Side-chain changes in a minibinder for a putative pterin-4-alpha-carbinolamine dehydratase

The target is a putative pterin-4-alpha-carbinolamine dehydratase from Alphaproteobacteria: MIFSGKKCVPCDGGLLPLTKNEAESFMENIPGWDLSSDGDKISRRFEFNDFVASLEFVNCLGSLAEEEGHHPDISFGWGYARVEFITHAINGLHENDFIMAFKTNMLFKEG

The starting minibinder, our first template, is: GESYEEMKQLFIRMLERTLKKAENGEPVLFMEDFYLNKEGEFNIRAGKISREKMIKKIKEKLKELQ

In silico complex, binder last:
């Protein structure tokens, strides 16, 4: 797995975002995620049995985001959570977004 | 499934629990922004915010929600 064992790195605003083609090539490593039509963000909806499970997942994702220093936007409710990554400093996608998506998938599978 | 009012009460309870944990210095989800939309969905922008600033924002939101 191309992202296995990778850690997020600080990203300053001097970098160009990944091109849509570059982002598309990374999508195969994060099954279940969708690339936005503009190629500037990725998102995935996760399903759970109830509200408590959704909230527990969101809290675990929050801990991962703190550990990595790269944070999501989250929409959630009873039995679901939708997670979105974008690197705001470059107004687009960075490898960190894919590392986080990969680790978010691992959180969901483990838990 | 849940009505808007049921989701609003759950949102209030989540905020109250987060506030209590934050005031006690316990690990919490750090939310730069948070709101309940008209469809009853919880929306959170996770990110870098000080514990003290988040406590203030949660207290303000709870006042709005009554």

All structures and binding effects here are computed predictions, and none has been tested experimentally.

Would I44L be worth keeping? The binder's strand residue Ile44 shares a backbone hydrogen bond with target Ile74 and rests against Phe76. No, predicted binding declines. Leucine keeps these contacts and also packs against Ile74, while binder Leu29 meets target Gly62 and binder Phe30 leaves target Glu66. Moving the side chain's branch point may change how the binder sits.

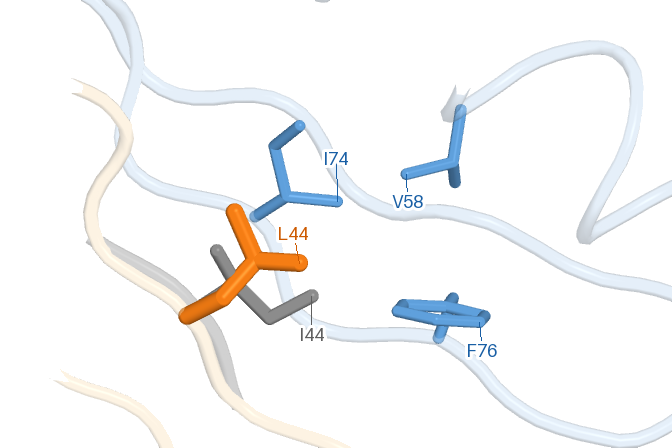
I44L beside target Val58, Ile74 and Phe76, with the old side chain gray, the new one orange and target residues blue. In every panel, a dashed line is a polar contact in that particular model; the description keeps to bonds found in a majority of the models.

Do L10Y and R45Q make the binder stickier? Leu10, in its first helix, lies against target Phe51 and Trp78, and its strand residue Arg45 forms a salt bridge with target Asp73. No, it is predicted to be far less sticky. No reliable bound arrangement emerges. Crowding by tyrosine or loss of the charge pair could be responsible.

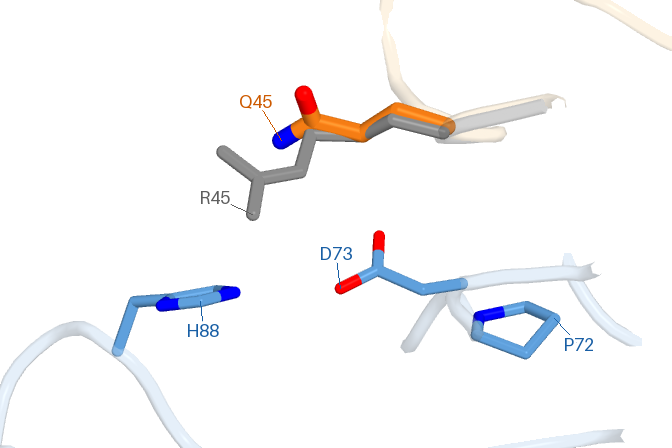
R45Q with target Pro72, Asp73 and His88.

If G47N were the only change, would binding stay the same? The binder's loop residue Gly47 just grazes target Glu66 and His71. No, it is expected to decrease. Asparagine only brushes His71, and binder Leu29 settles against target Gly62. The contacts explain little, but the loop may need a backbone shape that glycine adopts more easily.

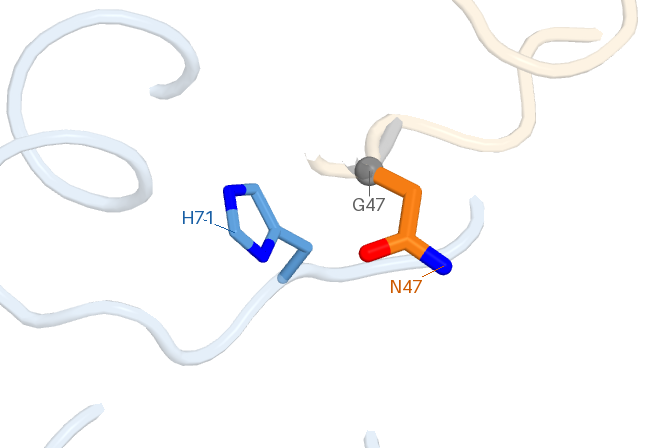
G47N near target His71.

Is L29Y with E41Q an upgrade? The binder's loop residue Leu29 skims target Val58, Asn59 and Gly62, while its strand residue Glu41 leans on and hydrogen-bonds to target Tyr80. No, the prediction is a large downgrade. The binder cannot be placed with confidence. Tyrosine may be too bulky beside the target helix, or glutamine a poorer partner for Tyr80.

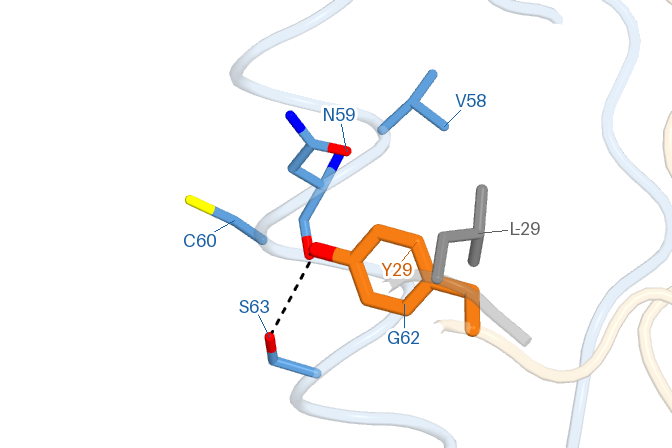
L29Y with target Val58, Asn59, Cys60, Gly62 and Ser63.

Would E2M and F42L be worth adopting? The binder's loop residue Glu2 touches target Trp78, and its strand residue Phe42 meets target Phe51 and Phe76, with a backbone hydrogen bond to the latter. No, modeled binding declines sharply. Both replacements keep those contacts, and binder Leu29 reaches target Gly62. That leaves the drop unexplained, and neither mutation can be singled out.

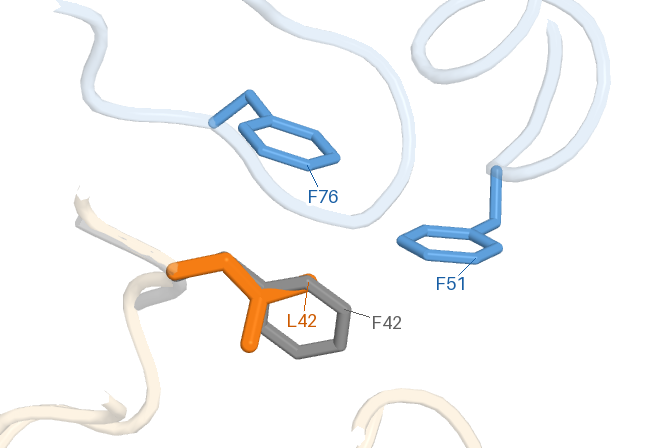
F42L beside target Phe51 and Phe76.

Does G47S, at the loop glycine that grazes target Glu66 and His71, make the binder stickier? No, it is predicted to be much less sticky. Serine makes only faint contact with His71, and binder Leu29 again meets target Gly62. That even a small side chain costs so much supports the idea that the loop needs glycine's backbone freedom.

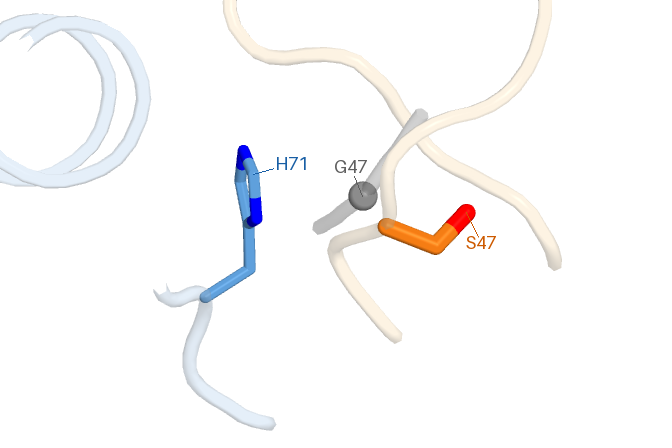
G47S near target His71.

Would binding be unchanged by E2P alone, which replaces the binder glutamate lying against target Trp78? No, it is predicted to increase, and this variant becomes the template. Pro2 contacts the same tryptophan. Its rigid, nonpolar ring probably suits an aromatic face better than a flexible, charged side chain does.

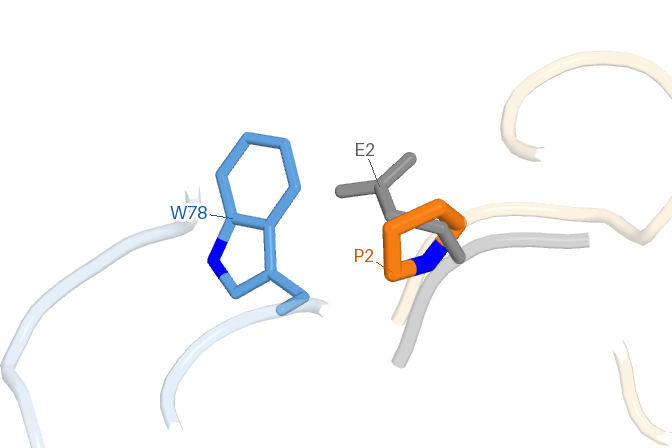
E2P beside target Trp78.

Is I44F with G47Y an upgrade? Binder Ile44 pairs with the backbone of target Ile74 and touches Phe76, while binder Gly47 hardly reaches the target. No, it is a large predicted downgrade. The binder shifts: Phe44 now contacts target Phe51 and Phe76 and bonds to the Phe76 backbone, and Tyr47 skims target Pro72 and Asp73. Binder Pro27, Leu29 and Met31 gain contacts along the target helix, but binder Met7 and Phe30 lose packing and Glu41 loses its hydrogen bond. The strand seems to have slipped out of register, though either mutation could be the cause.

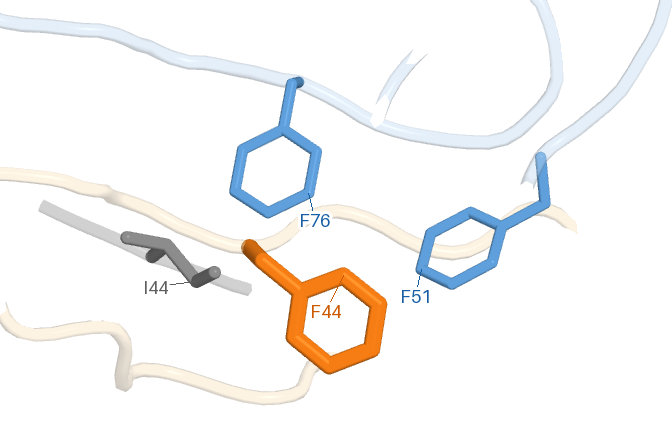
I44F with target Phe51 and Phe76, the old binder overlaid on the new pose.

Would A46F be worth keeping? The binder's strand residue Ala46 nestles against target His71 and Pro72, with a backbone hydrogen bond to Pro72. No, computed binding falls steeply. Phenylalanine reaches target Val58, Gly62, His71 and Ile74, but the backbone bond disappears. Binder Leu29 gains target Asn59 and Gly62, while binder Phe30 loses Glu66. The ring likely pries this end of the strand away, at a cost that extra packing cannot repay.

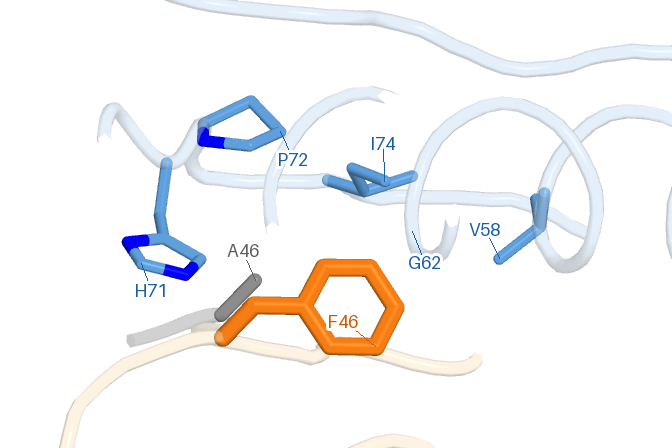
A46F among target Val58, Gly62, His71, Pro72 and Ile74.

Do F42M and K48P make the binder stickier? Its Phe42 sits against target Phe51 and Phe76, and its loop residue Lys48 against target His71. Yes, it is predicted to be stickier, and both mutations join the template. The new residues keep those partners and the backbone bond to Phe76. Binder Glu41 gains contact with target Ser75, while binder Arg45 loses packing against Asp73. Flexible methionine may fit the aromatic rings better, or proline may steady the loop, but their effects cannot be separated.

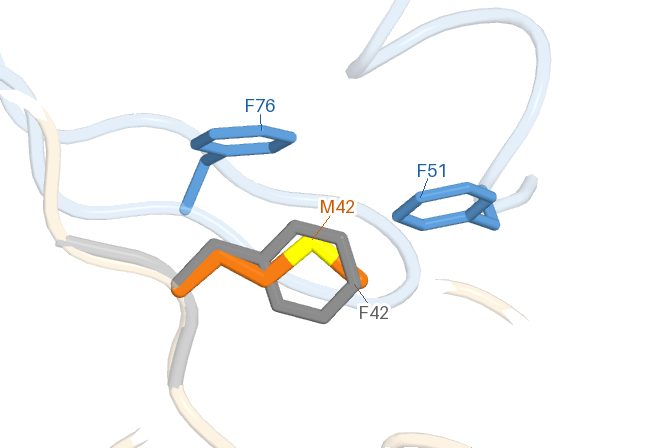
F42M beside target Phe51 and Phe76.

With N43Y as the only difference, would binding remain the same? The binder's strand residue Asn43 hydrogen-bonds to target Ser75. Yes, predicted binding is about the same, and the template keeps asparagine. Tyrosine instead lies against target Asp73 and hydrogen-bonds to it, apparently an even trade.

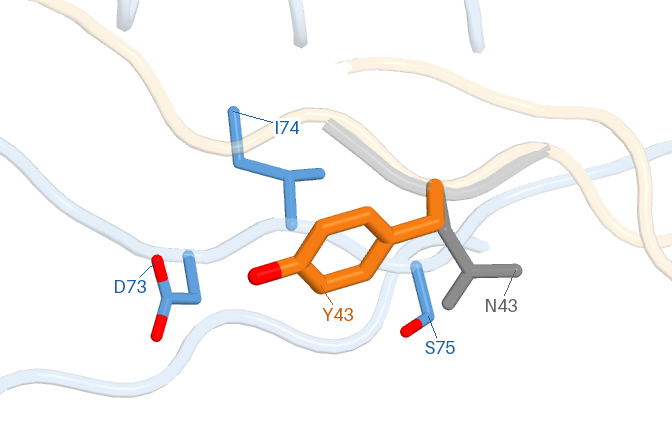
N43Y with target Asp73, Ile74 and Ser75.

Is M7Y with M42L an upgrade? Met7, in the binder's first helix, contacts target Phe51 and Gly77, while binder Met42 engages target Phe51 and Phe76. No, it is a major downgrade in the prediction. The binder's placement is too uncertain to read contacts from. Both positions meet Phe51, so tyrosine's bulk or leucine's shape could disturb the same patch.

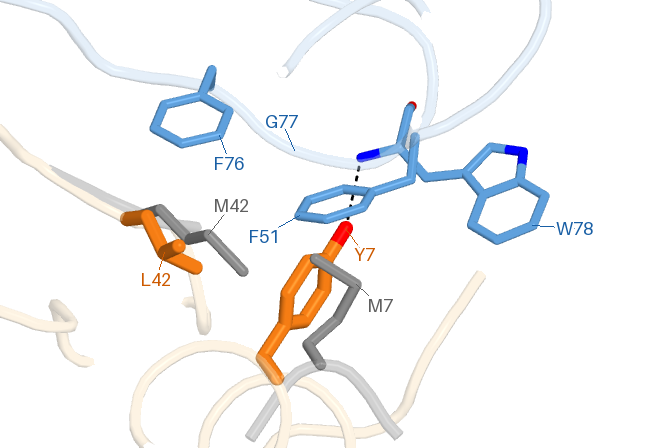
M42L and M7Y with target Phe51, Phe76, Gly77 and Trp78.

Would M7F alone be worth adopting, in place of the binder methionine that touches target Phe51 and Gly77? No, expected binding declines greatly. Phenylalanine gives up both partners for target Trp78. A rigid ring probably cannot fit where methionine does, which may also apply to tyrosine.

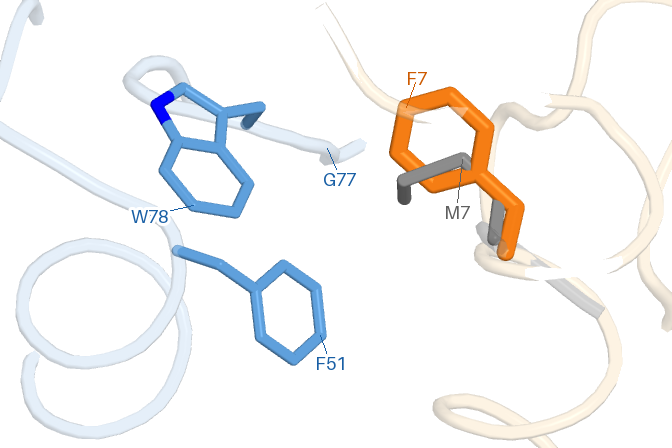
M7F with target Phe51, Gly77 and Trp78.

Does G47T make the binder stickier? In the current template, Gly47 lightly brushes target His71. No, the modeled variant is far less sticky. Threonine also just brushes His71. Binder Leu29 gains target Gly62, but binder Glu41 and Ala46 lose their packing against target Ser75 and Pro72, respectively. A branched residue plausibly strains the loop and disturbs the adjoining strand.

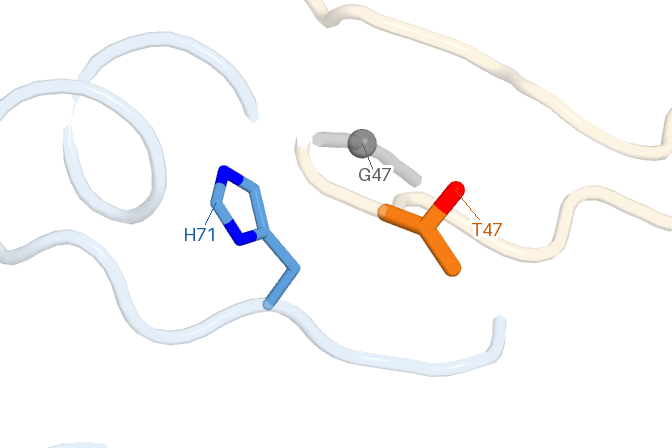
G47T near target His71.

Would binding hold steady with F30Y alone? The binder's loop residue Phe30 rests on target Glu66. Yes, the prediction barely moves, and the template keeps phenylalanine. Tyrosine makes the same contact, suggesting that the ring does the work and the hydroxyl adds little.

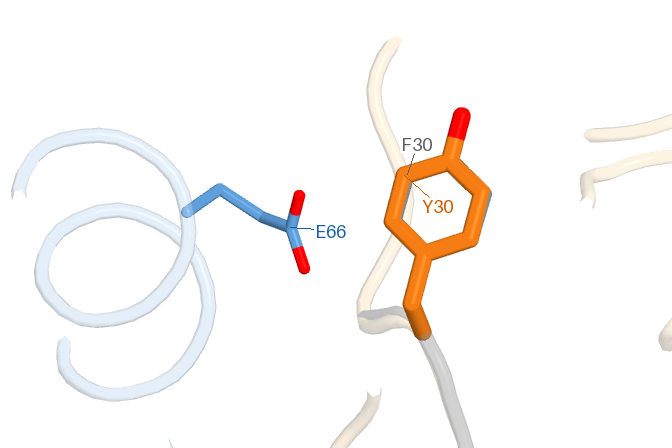
F30Y beside target Glu66.

Is L29I with M42I an upgrade? Binder Leu29 only skims target Val58, Asn59 and Gly62, while binder Met42 lies against target Phe51 and Phe76. Yes, it is a predicted upgrade, and both mutations are kept. Ile29 packs against Gly62, and Ile42 retains its aromatic partners and backbone bond, though binder Met7 leaves target Gly77 and binder Glu41 leaves Ser75. Isoleucine favors strands more than leucine does, which might help at position 42, but neither mutation is isolated. The Gly62 contact is no explanation by itself, since poorer variants make it too.

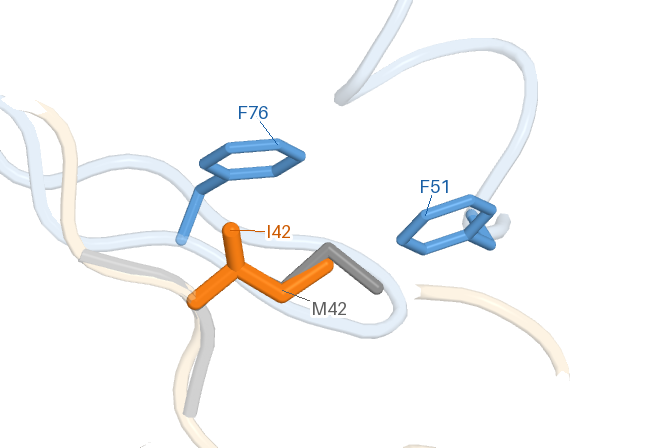
M42I beside target Phe51 and Phe76.

That variant is the best of the series and is predicted to bind far better than the start. Relative to the start it carries E2P, L29I, F42I and K48P: GPSYEEMKQLFIRMLERTLKKAENGEPVIFMEDFYLNKEGEINIRAGPISREKMIKKIKEKLKELQ

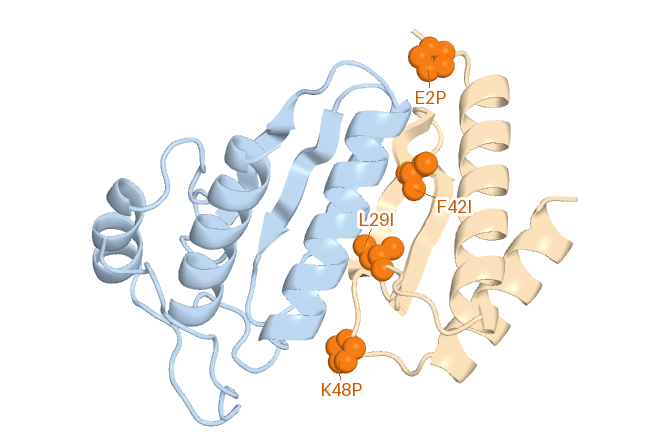
The final complex, with the target pale blue, the binder pale orange and side chains that differ from the start as orange spheres.

For this target, the predictions favor a binder strand whose positions 42, 44 and 46 form backbone hydrogen bonds with target Phe76, Ile74 and Pro72. The preferred design has isoleucine at 42 and 44 and a small alanine at 46. Polar binder residues alternate with these: Glu41 bonds to target Tyr80, Asn43 to Ser75, and Arg45 pairs with Asp73. Tyrosine is also tolerated at 43.

Around that strand, the predictions favor nonpolar packing. Binder Pro2, Met7 and Leu10 cover the patch formed by target Phe51 and Trp78, and binder Pro48 meets target His71. Along the target helix, binder Met14, Ile29 and an aromatic ring at 30 rest on Leu55, Gly62 and Glu66, respectively.

The predictions argue against replacing binder Gly47, placing phenylalanine at 7 or 46, or using leucine at 44. Leucine at 42 and aromatic rings at 10, 29 and 44 are also suspect, although they appear only alongside other mutations. Extra contacts seem a poor bargain when they disturb the strand pairing.